# Interface mutations in a nanobody against a small secreted protein

The nanobody covered a patch of β-strands and adjoining loops, rich in aromatic and small polar residues, on a small secreted protein from Sordariomycetes. All structures and binding outcomes described here were computed, and none was measured.

Target sequence: MKFTTSLFALAAATGAVAAPSTPLEAVSMMVATPMWTIESMQRTCDKPDTTCTWNFKINTGSGAATACKYVVKASKNASQANGGPVKCGTFTVTSGWSGQFGPDNGFTTLSVVSNKKQIVYPSYTDKQVSGGKVVKPDQKYAPASLP

Starting nanobody sequence: EVQLVESGGGVVQPGGSLRLSCAASGFTHTDYVLYWYRQAAGIERELIASIMPGGLLQYVDSVKGRFTISRDNSENTMYLQMNSLRAEDTGLYYCARLDQNNLLLGPRNPEKHLYWGQGTLVTVSS

Modelled complex:
Amino acid sequence: MKFTTSLFALAAATGAVAAPSTPLEAVSMMVATPMWTIESMQRTCDKPDTTCTWNFKINTGSGAATACKYVVKASKNASQANGGPVKCGTFTVTSGWSGQFGPDNGFTTLSVVSNKKQIVYPSYTDKQVSGGKVVKPDQKYAPASLP
Amino acid sequence: EVQLVESGGGVVQPGGSLRLSCAASGFTHTDYVLYWYRQAAGIERELIASIMPGGLLQYVDSVKGRFTISRDNSENTMYLQMNSLRAEDTGLYYCARLDQNNLLLGPRNPEKHLYWGQGTLVTVSS
């Protein structure tokens, strides 16, 4: 009556199985990127659609979020106009509107550039921002480095 | 390296269905605006659909109601489910990602700053 139990434990314990590699490979490429959050995005346009104001906060995860009031003006159709550059604290903001999906499917892409040459491109459809509603949930982006 | 690899193209009869895949590597696909384009013979590439980082979907009118984008985040893969296929849907289908490193042109002309896949061929014929 001795020690055949150790043989079963040794045979079971010697499996150095590799973890599934596919999910780990995908995770290792992107998960470590520090994320910026564009908080409480809201676009408000005047009735003639000659001035649209984008209010949001830029949260880089370091320090307090930076409030931004980004104004786009046009003689007409300001909600479909390109805008900027505008300074928001240490950030520079520009934007472009696209109607490539037709008149009911417009969207705006912003660029938000830090004074450390990092950039994100937040994007919002006209439907997301219509009626001055606040975009929920807040949208997150991996910043890229500029040269 | 940023790569996009399309697959799932093939030959199908009118009224049939196909599901295209766009496998992404070198980036997390949910962080970017992603697009589907198609190109019929003799025609420039046309934008057909997009998905925003927040998950909002857009489609051109010619495919709305027939095509649906979805994502599998565990596989870093975007899909295009194509139903009720028509002969005019025949073409080479590309996925694309916005290049967020070009400040000067990115937000104003997004289609000019795309990383492209190699394409997958869809043929709708009887």

Residues were numbered sequentially along each chain, without an antibody numbering scheme. At the start, binder Leu47, Ser50, Gln58 and Val60 gathered around target Phe101, which lay in a loop. Binder Met52 and Leu56 rested on the strands, and binder Gln100 met target Tyr121.

## CDR3 and the CDR2 turn

The first variant changed Asn101 to Asp in CDR3, where the asparagine had only grazed target Tyr121 and Leu146. The mutation was predicted to be a wash and was not kept. The aspartate found no stable partner, the binder shifted, and its Gln58 lost a hydrogen bond to the backbone of target Asn105.

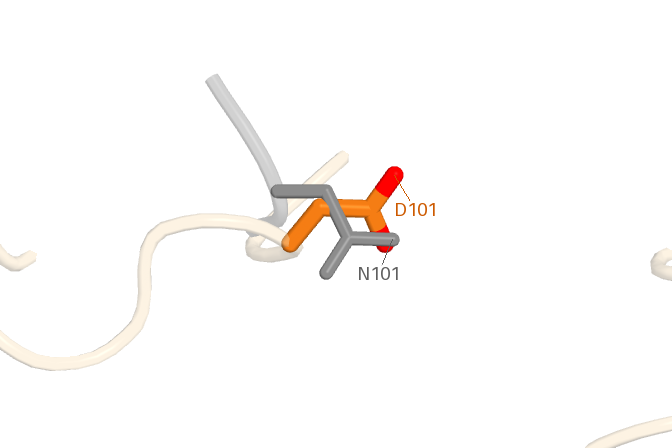
Asn101 to Asp, with the old binder overlaid on the new pose, the old side chain gray and the new orange; target residues, blue in other close-ups, were too distant to draw. In every panel, a dashed line is a polar contact in that particular model; the discussion ignores those that don't recur across predictions.

Gly54 to Thr altered a CDR2 residue in marginal contact with target Gln139. According to the prediction, the binder held the target no better or worse, and the starting design was retained. The variant could not be placed reliably, which precluded a structural explanation.

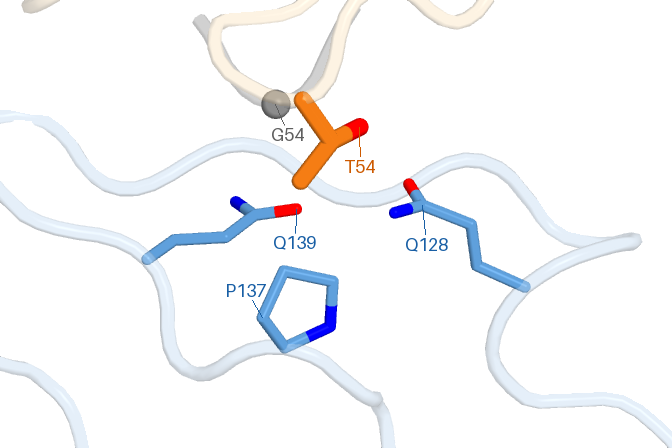
Gly54 to Thr, with target Gln128, Pro137 and Gln139.

Pro107 to Leu replaced a CDR3 residue that had brushed target Gly96 and Trp97. The predicted affinity far exceeded that of the starting design, and the mutation was carried forward. In a shifted pose, Leu107 lay against target Thr109 and formed a backbone hydrogen bond to target Ser98, while binder Leu56 gained contact with target Phe107 and Ser123. Leucine offers a longer nonpolar side chain and a less constrained backbone than proline, and either may have helped.

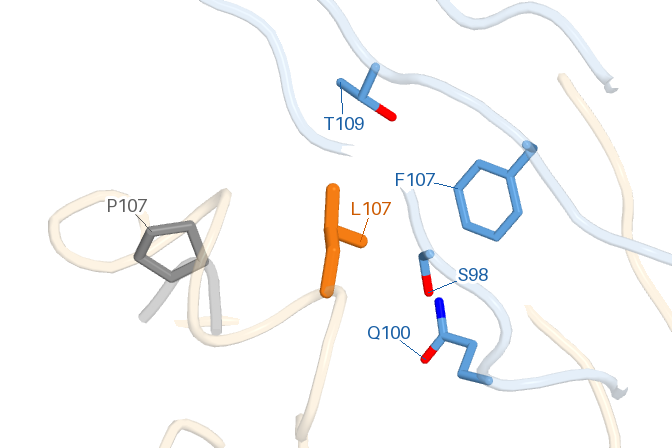
Pro107 to Leu, with the old binder overlaid on the new pose, beside target Ser98, Gln100, Phe107 and Thr109.

## The Phe101 loop and neighboring strands

Met52 to Leu affected a CDR2 side chain spanning target Phe107, Thr109 and Ser123. The variant showed much poorer predicted binding than the best design so far. Leucine kept Phe107 and Ser123 but missed Thr109, and binder Leu56 lost contact with Phe107. The longer, flexible methionine probably bridged these strand residues more easily.

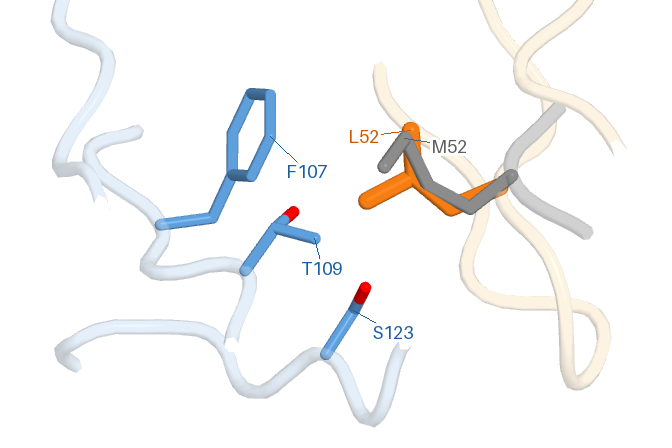
Met52 to Leu, with target Phe107, Thr109 and Ser123.

Tyr35 to Asn removed a CDR1 ring that had leaned on target Gln100 and hydrogen-bonded to it. Relative to the best design so far, this weakened the modelled association. Asparagine, presumably too short, made no lasting contact. Binder Arg108 also lost a hydrogen bond to the backbone of target Gln80, so the cost may not have been purely local.

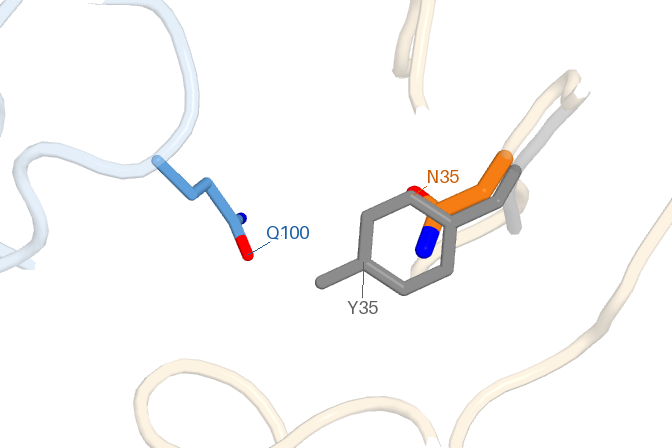
Tyr35 to Asn, with target Gln100.

Gln58 to Arg changed a CDR2 residue that had touched target Phe101 and Phe107 and hydrogen-bonded to the backbone of target Asn105. The mutation was predicted to be neutral and was not adopted. Arginine preserved all three interactions, plausibly because it too has a flexible aliphatic stem ending in hydrogen-bond donors.

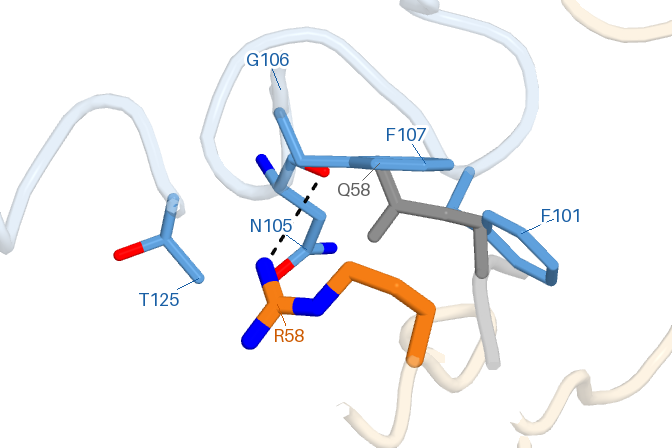
Gln58 to Arg, with target Phe101, Asn105 and Phe107.

Leu107 to Gly altered the CDR3 residue that had engaged target Thr109 and Ser98. According to the prediction, the binder became far worse at holding the target. Both interactions disappeared, the pose moved, and binder Leu56 parted from target Phe107 and Ser123. Backbone freedom alone therefore seemed insufficient, and the leucine side chain probably anchored the loop.

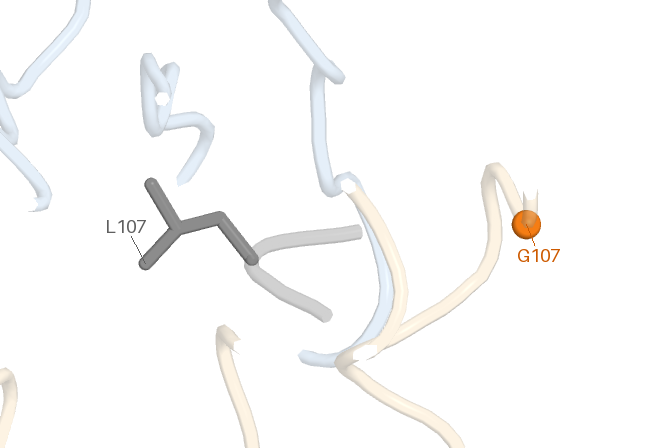
Leu107 to Gly, with the old binder overlaid on the new pose and no target residue near enough to draw.

Leu56 to Lys introduced a charge in CDR2, where leucine had covered target Phe107, Ser123 and Thr125. The computed affinity trailed that of the best design so far by a wide margin. Lysine kept Thr125 and reached target Gln128, but left the other two as the binder shifted. Its charged tip was probably ill suited to burial beside an aromatic ring.

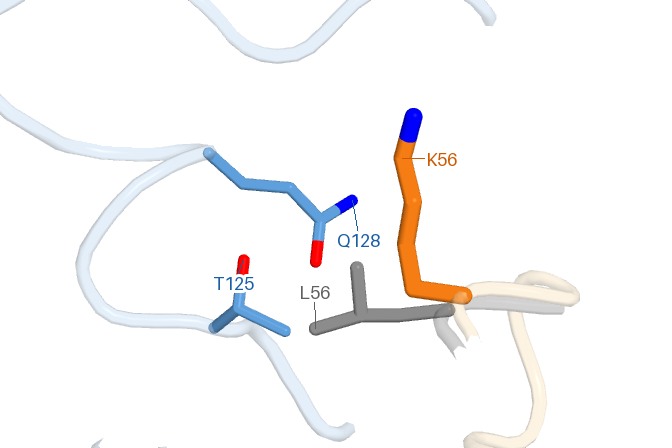
Leu56 to Lys, with the old binder overlaid on the new pose, beside target Thr125 and Gln128.

Gln58 to Tyr replaced the binder glutamine that had linked target Phe101, Phe107 and the Asn105 backbone. The variant showed much poorer predicted binding. Tyrosine touched Phe101 and Asn105 but lost Phe107 and the hydrogen bond, and binder Lys64 lost its own bond to Asn105. A rigid ring may have been unable to fit against both phenylalanines.

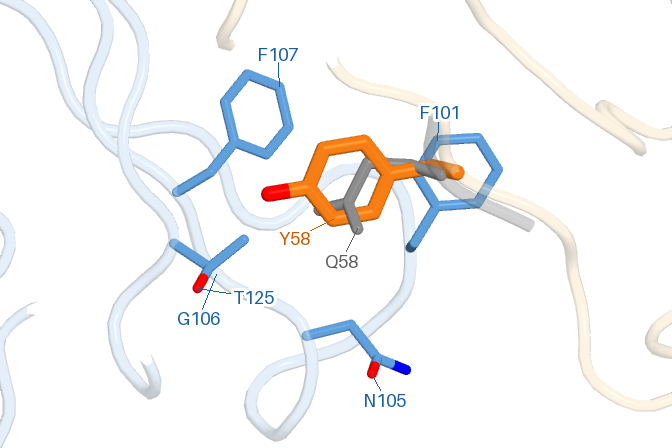
Gln58 to Tyr, with target Phe101, Asn105 and Phe107.

## The surface around target Tyr121

Asp31 to Ile changed a CDR1 residue whose only partner had been target Ala144. Relative to the best design so far, it strengthened the predicted association and was kept alongside Leu107. Isoleucine reached target Ile119 and Tyr121 as well as Ala144, a largely nonpolar patch that probably suited it better than a carboxylate. Elsewhere, binder Leu104 gained target Thr94 and Thr109, while binder Gln58 and Arg108 lost their hydrogen bonds to the target backbone.

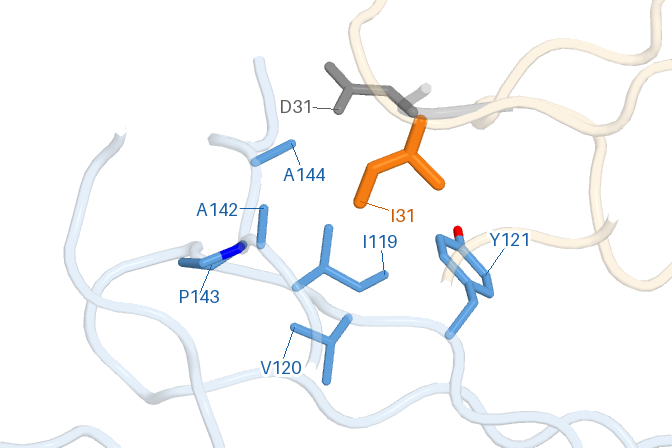
Asp31 to Ile, with target Ile119, Tyr121 and Ala144.

Leu103 to Tyr enlarged a CDR3 side chain that had rested on target Tyr121. This was predicted to be a major setback. Tyrosine retained that contact and added target Thr109, but the backbone of binder Gln100 lost its hydrogen bond to Tyr121. The extra bulk may have disturbed the seating of the loop.

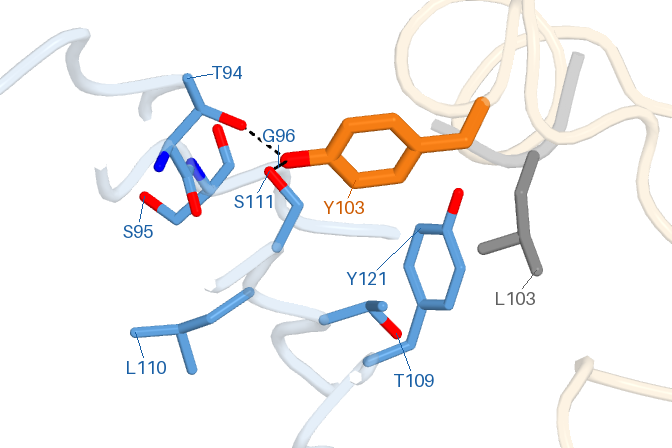
Leu103 to Tyr, with target Thr109, Ser111 and Tyr121.

Ile31 to Val trimmed one carbon from the binder side chain adjoining target Ile119, Tyr121 and Ala144. According to the prediction, the binder held the target far less well. Valine reached only Ala144, the pose shifted, and binder Asp61 and Lys64 lost their hydrogen bonds to target Asn105. Nonpolar character apparently did not suffice without adequate reach.

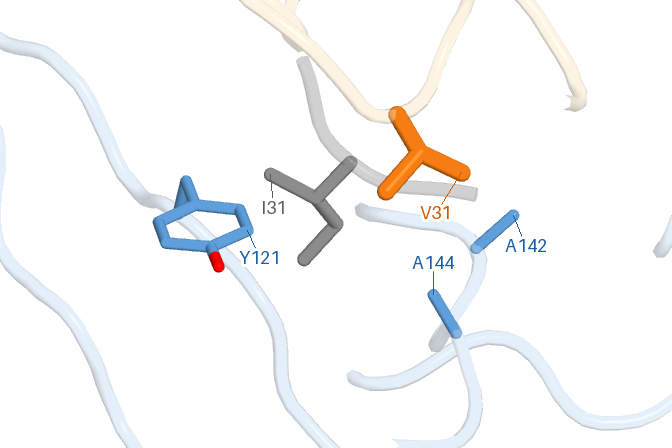
Ile31 to Val, with the old binder overlaid on the new pose, beside target Tyr121, Ala142 and Ala144.

## The CDR1 and CDR2 face

Met52 to Leu was repeated in the design carrying Ile31, where the binder methionine touched only target Phe107 and Ser123. The predicted affinity roughly equaled that of the best design so far, and methionine stayed. Leucine kept both contacts. The earlier penalty may have reflected the loss of target Thr109, which methionine no longer reached here.

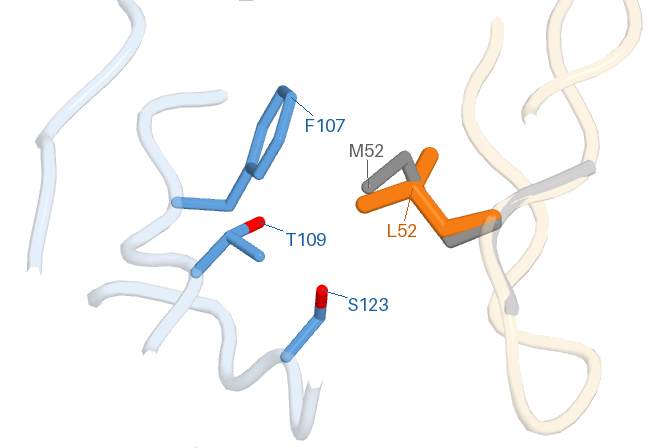
Met52 to Leu in the Ile31 design, with target Phe107, Thr109 and Ser123.

Tyr35 to Asn was also repeated, with the binder tyrosine still touching and hydrogen-bonding to target Gln100. The variant showed essentially unchanged predicted binding and was not kept. Asparagine again had no stable partner, and binder Leu107 lost its bond to target Ser98. The contacts did not explain why these losses were tolerated.

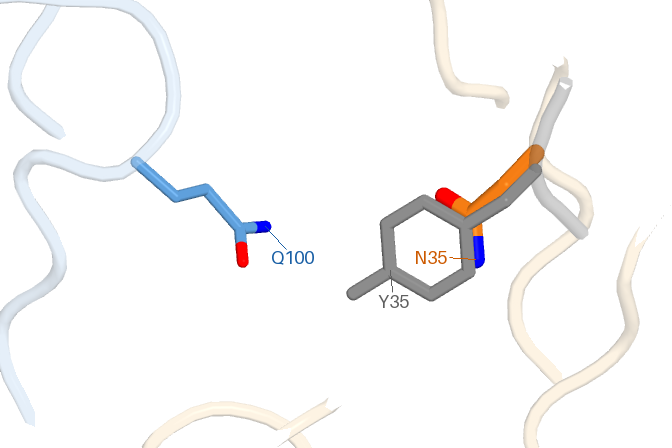
Tyr35 to Asn in the Ile31 design, with target Gln100.

Gln58 to Leu replaced a binder glutamine that still met target Phe101 and Phe107 but no longer bonded to Asn105. Relative to the best design so far, it strengthened the modelled association and was carried forward. Leucine contacted both rings, which probably favored a nonpolar neighbor over an amide lacking its partner. In CDR3, backbone hydrogen bonds from Asn101 and Leu103 to target Tyr121 replaced that from binder Gln100, and Leu107 lost its bond to target Ser98.

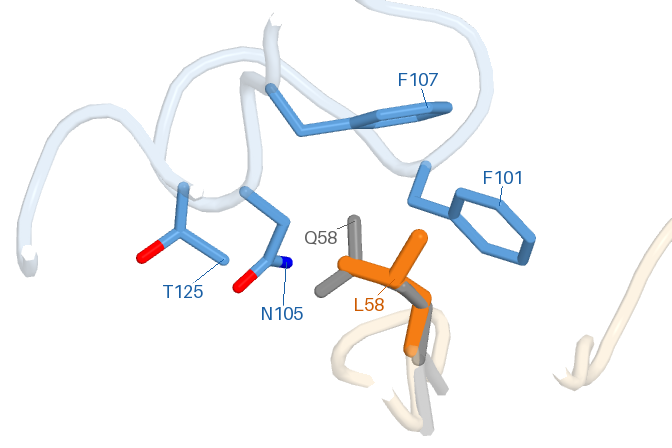
Gln58 to Leu, with target Phe101, Asn105 and Phe107.

Ile31 to Leu moved the branch point of the CDR1 side chain lying against target Ile119, Tyr121 and Ala144. The mutation was predicted to be a setback. Leucine made no persistent contact, and both CDR3 backbone bonds to Tyr121 were lost. Because the two residues are isomers, shape was the likely cause.

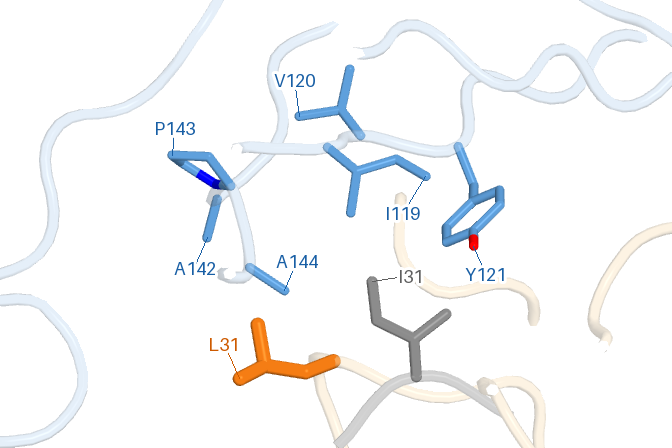
Ile31 to Leu, with target Ile119, Tyr121 and Ala144.

## The interface as a whole

The best design overall combined Asp31 to Ile, Gln58 to Leu and Pro107 to Leu. It was predicted to bind far better than the starting design, with a confidently modelled interface.

Final nanobody sequence: EVQLVESGGGVVQPGGSLRLSCAASGFTHTIYVLYWYRQAAGIERELIASIMPGGLLLYVDSVKGRFTISRDNSENTMYLQMNSLRAEDTGLYYCARLDQNNLLLGLRNPEKHLYWGQGTLVTVSS

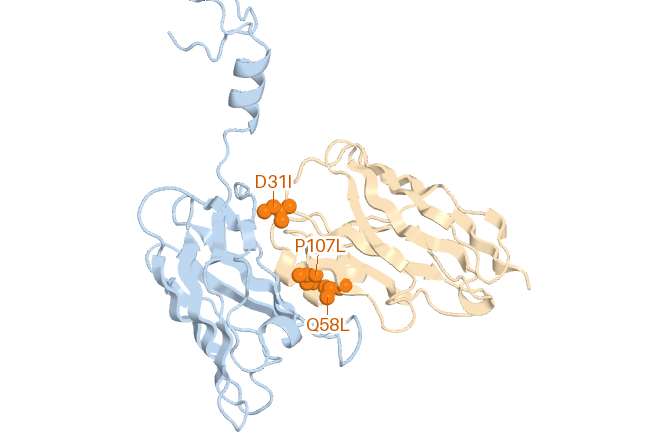
The final complex, with the target pale blue, the binder pale orange and the side chains that differ from the start as orange spheres.

The predictions favored closely fitting aliphatic side chains on the binder: Ile31 against target Ile119, Tyr121 and Ala144, Leu58 against target Phe101 and Phe107, and Leu107 against target Thr109. They also favored keeping binder Leu56 over target Ser123 and Thr125, and binder Leu103 beside target Tyr121, which hydrogen-bonded to the CDR3 backbone. Binder Met52 and Tyr35 were the safer choices, although each mattered in only one of two backgrounds. The predictions argued against lysine at binder position 56, tyrosine at 58 or 103, proline or glycine at 107, and aspartate or even the closely related valine and leucine at 31.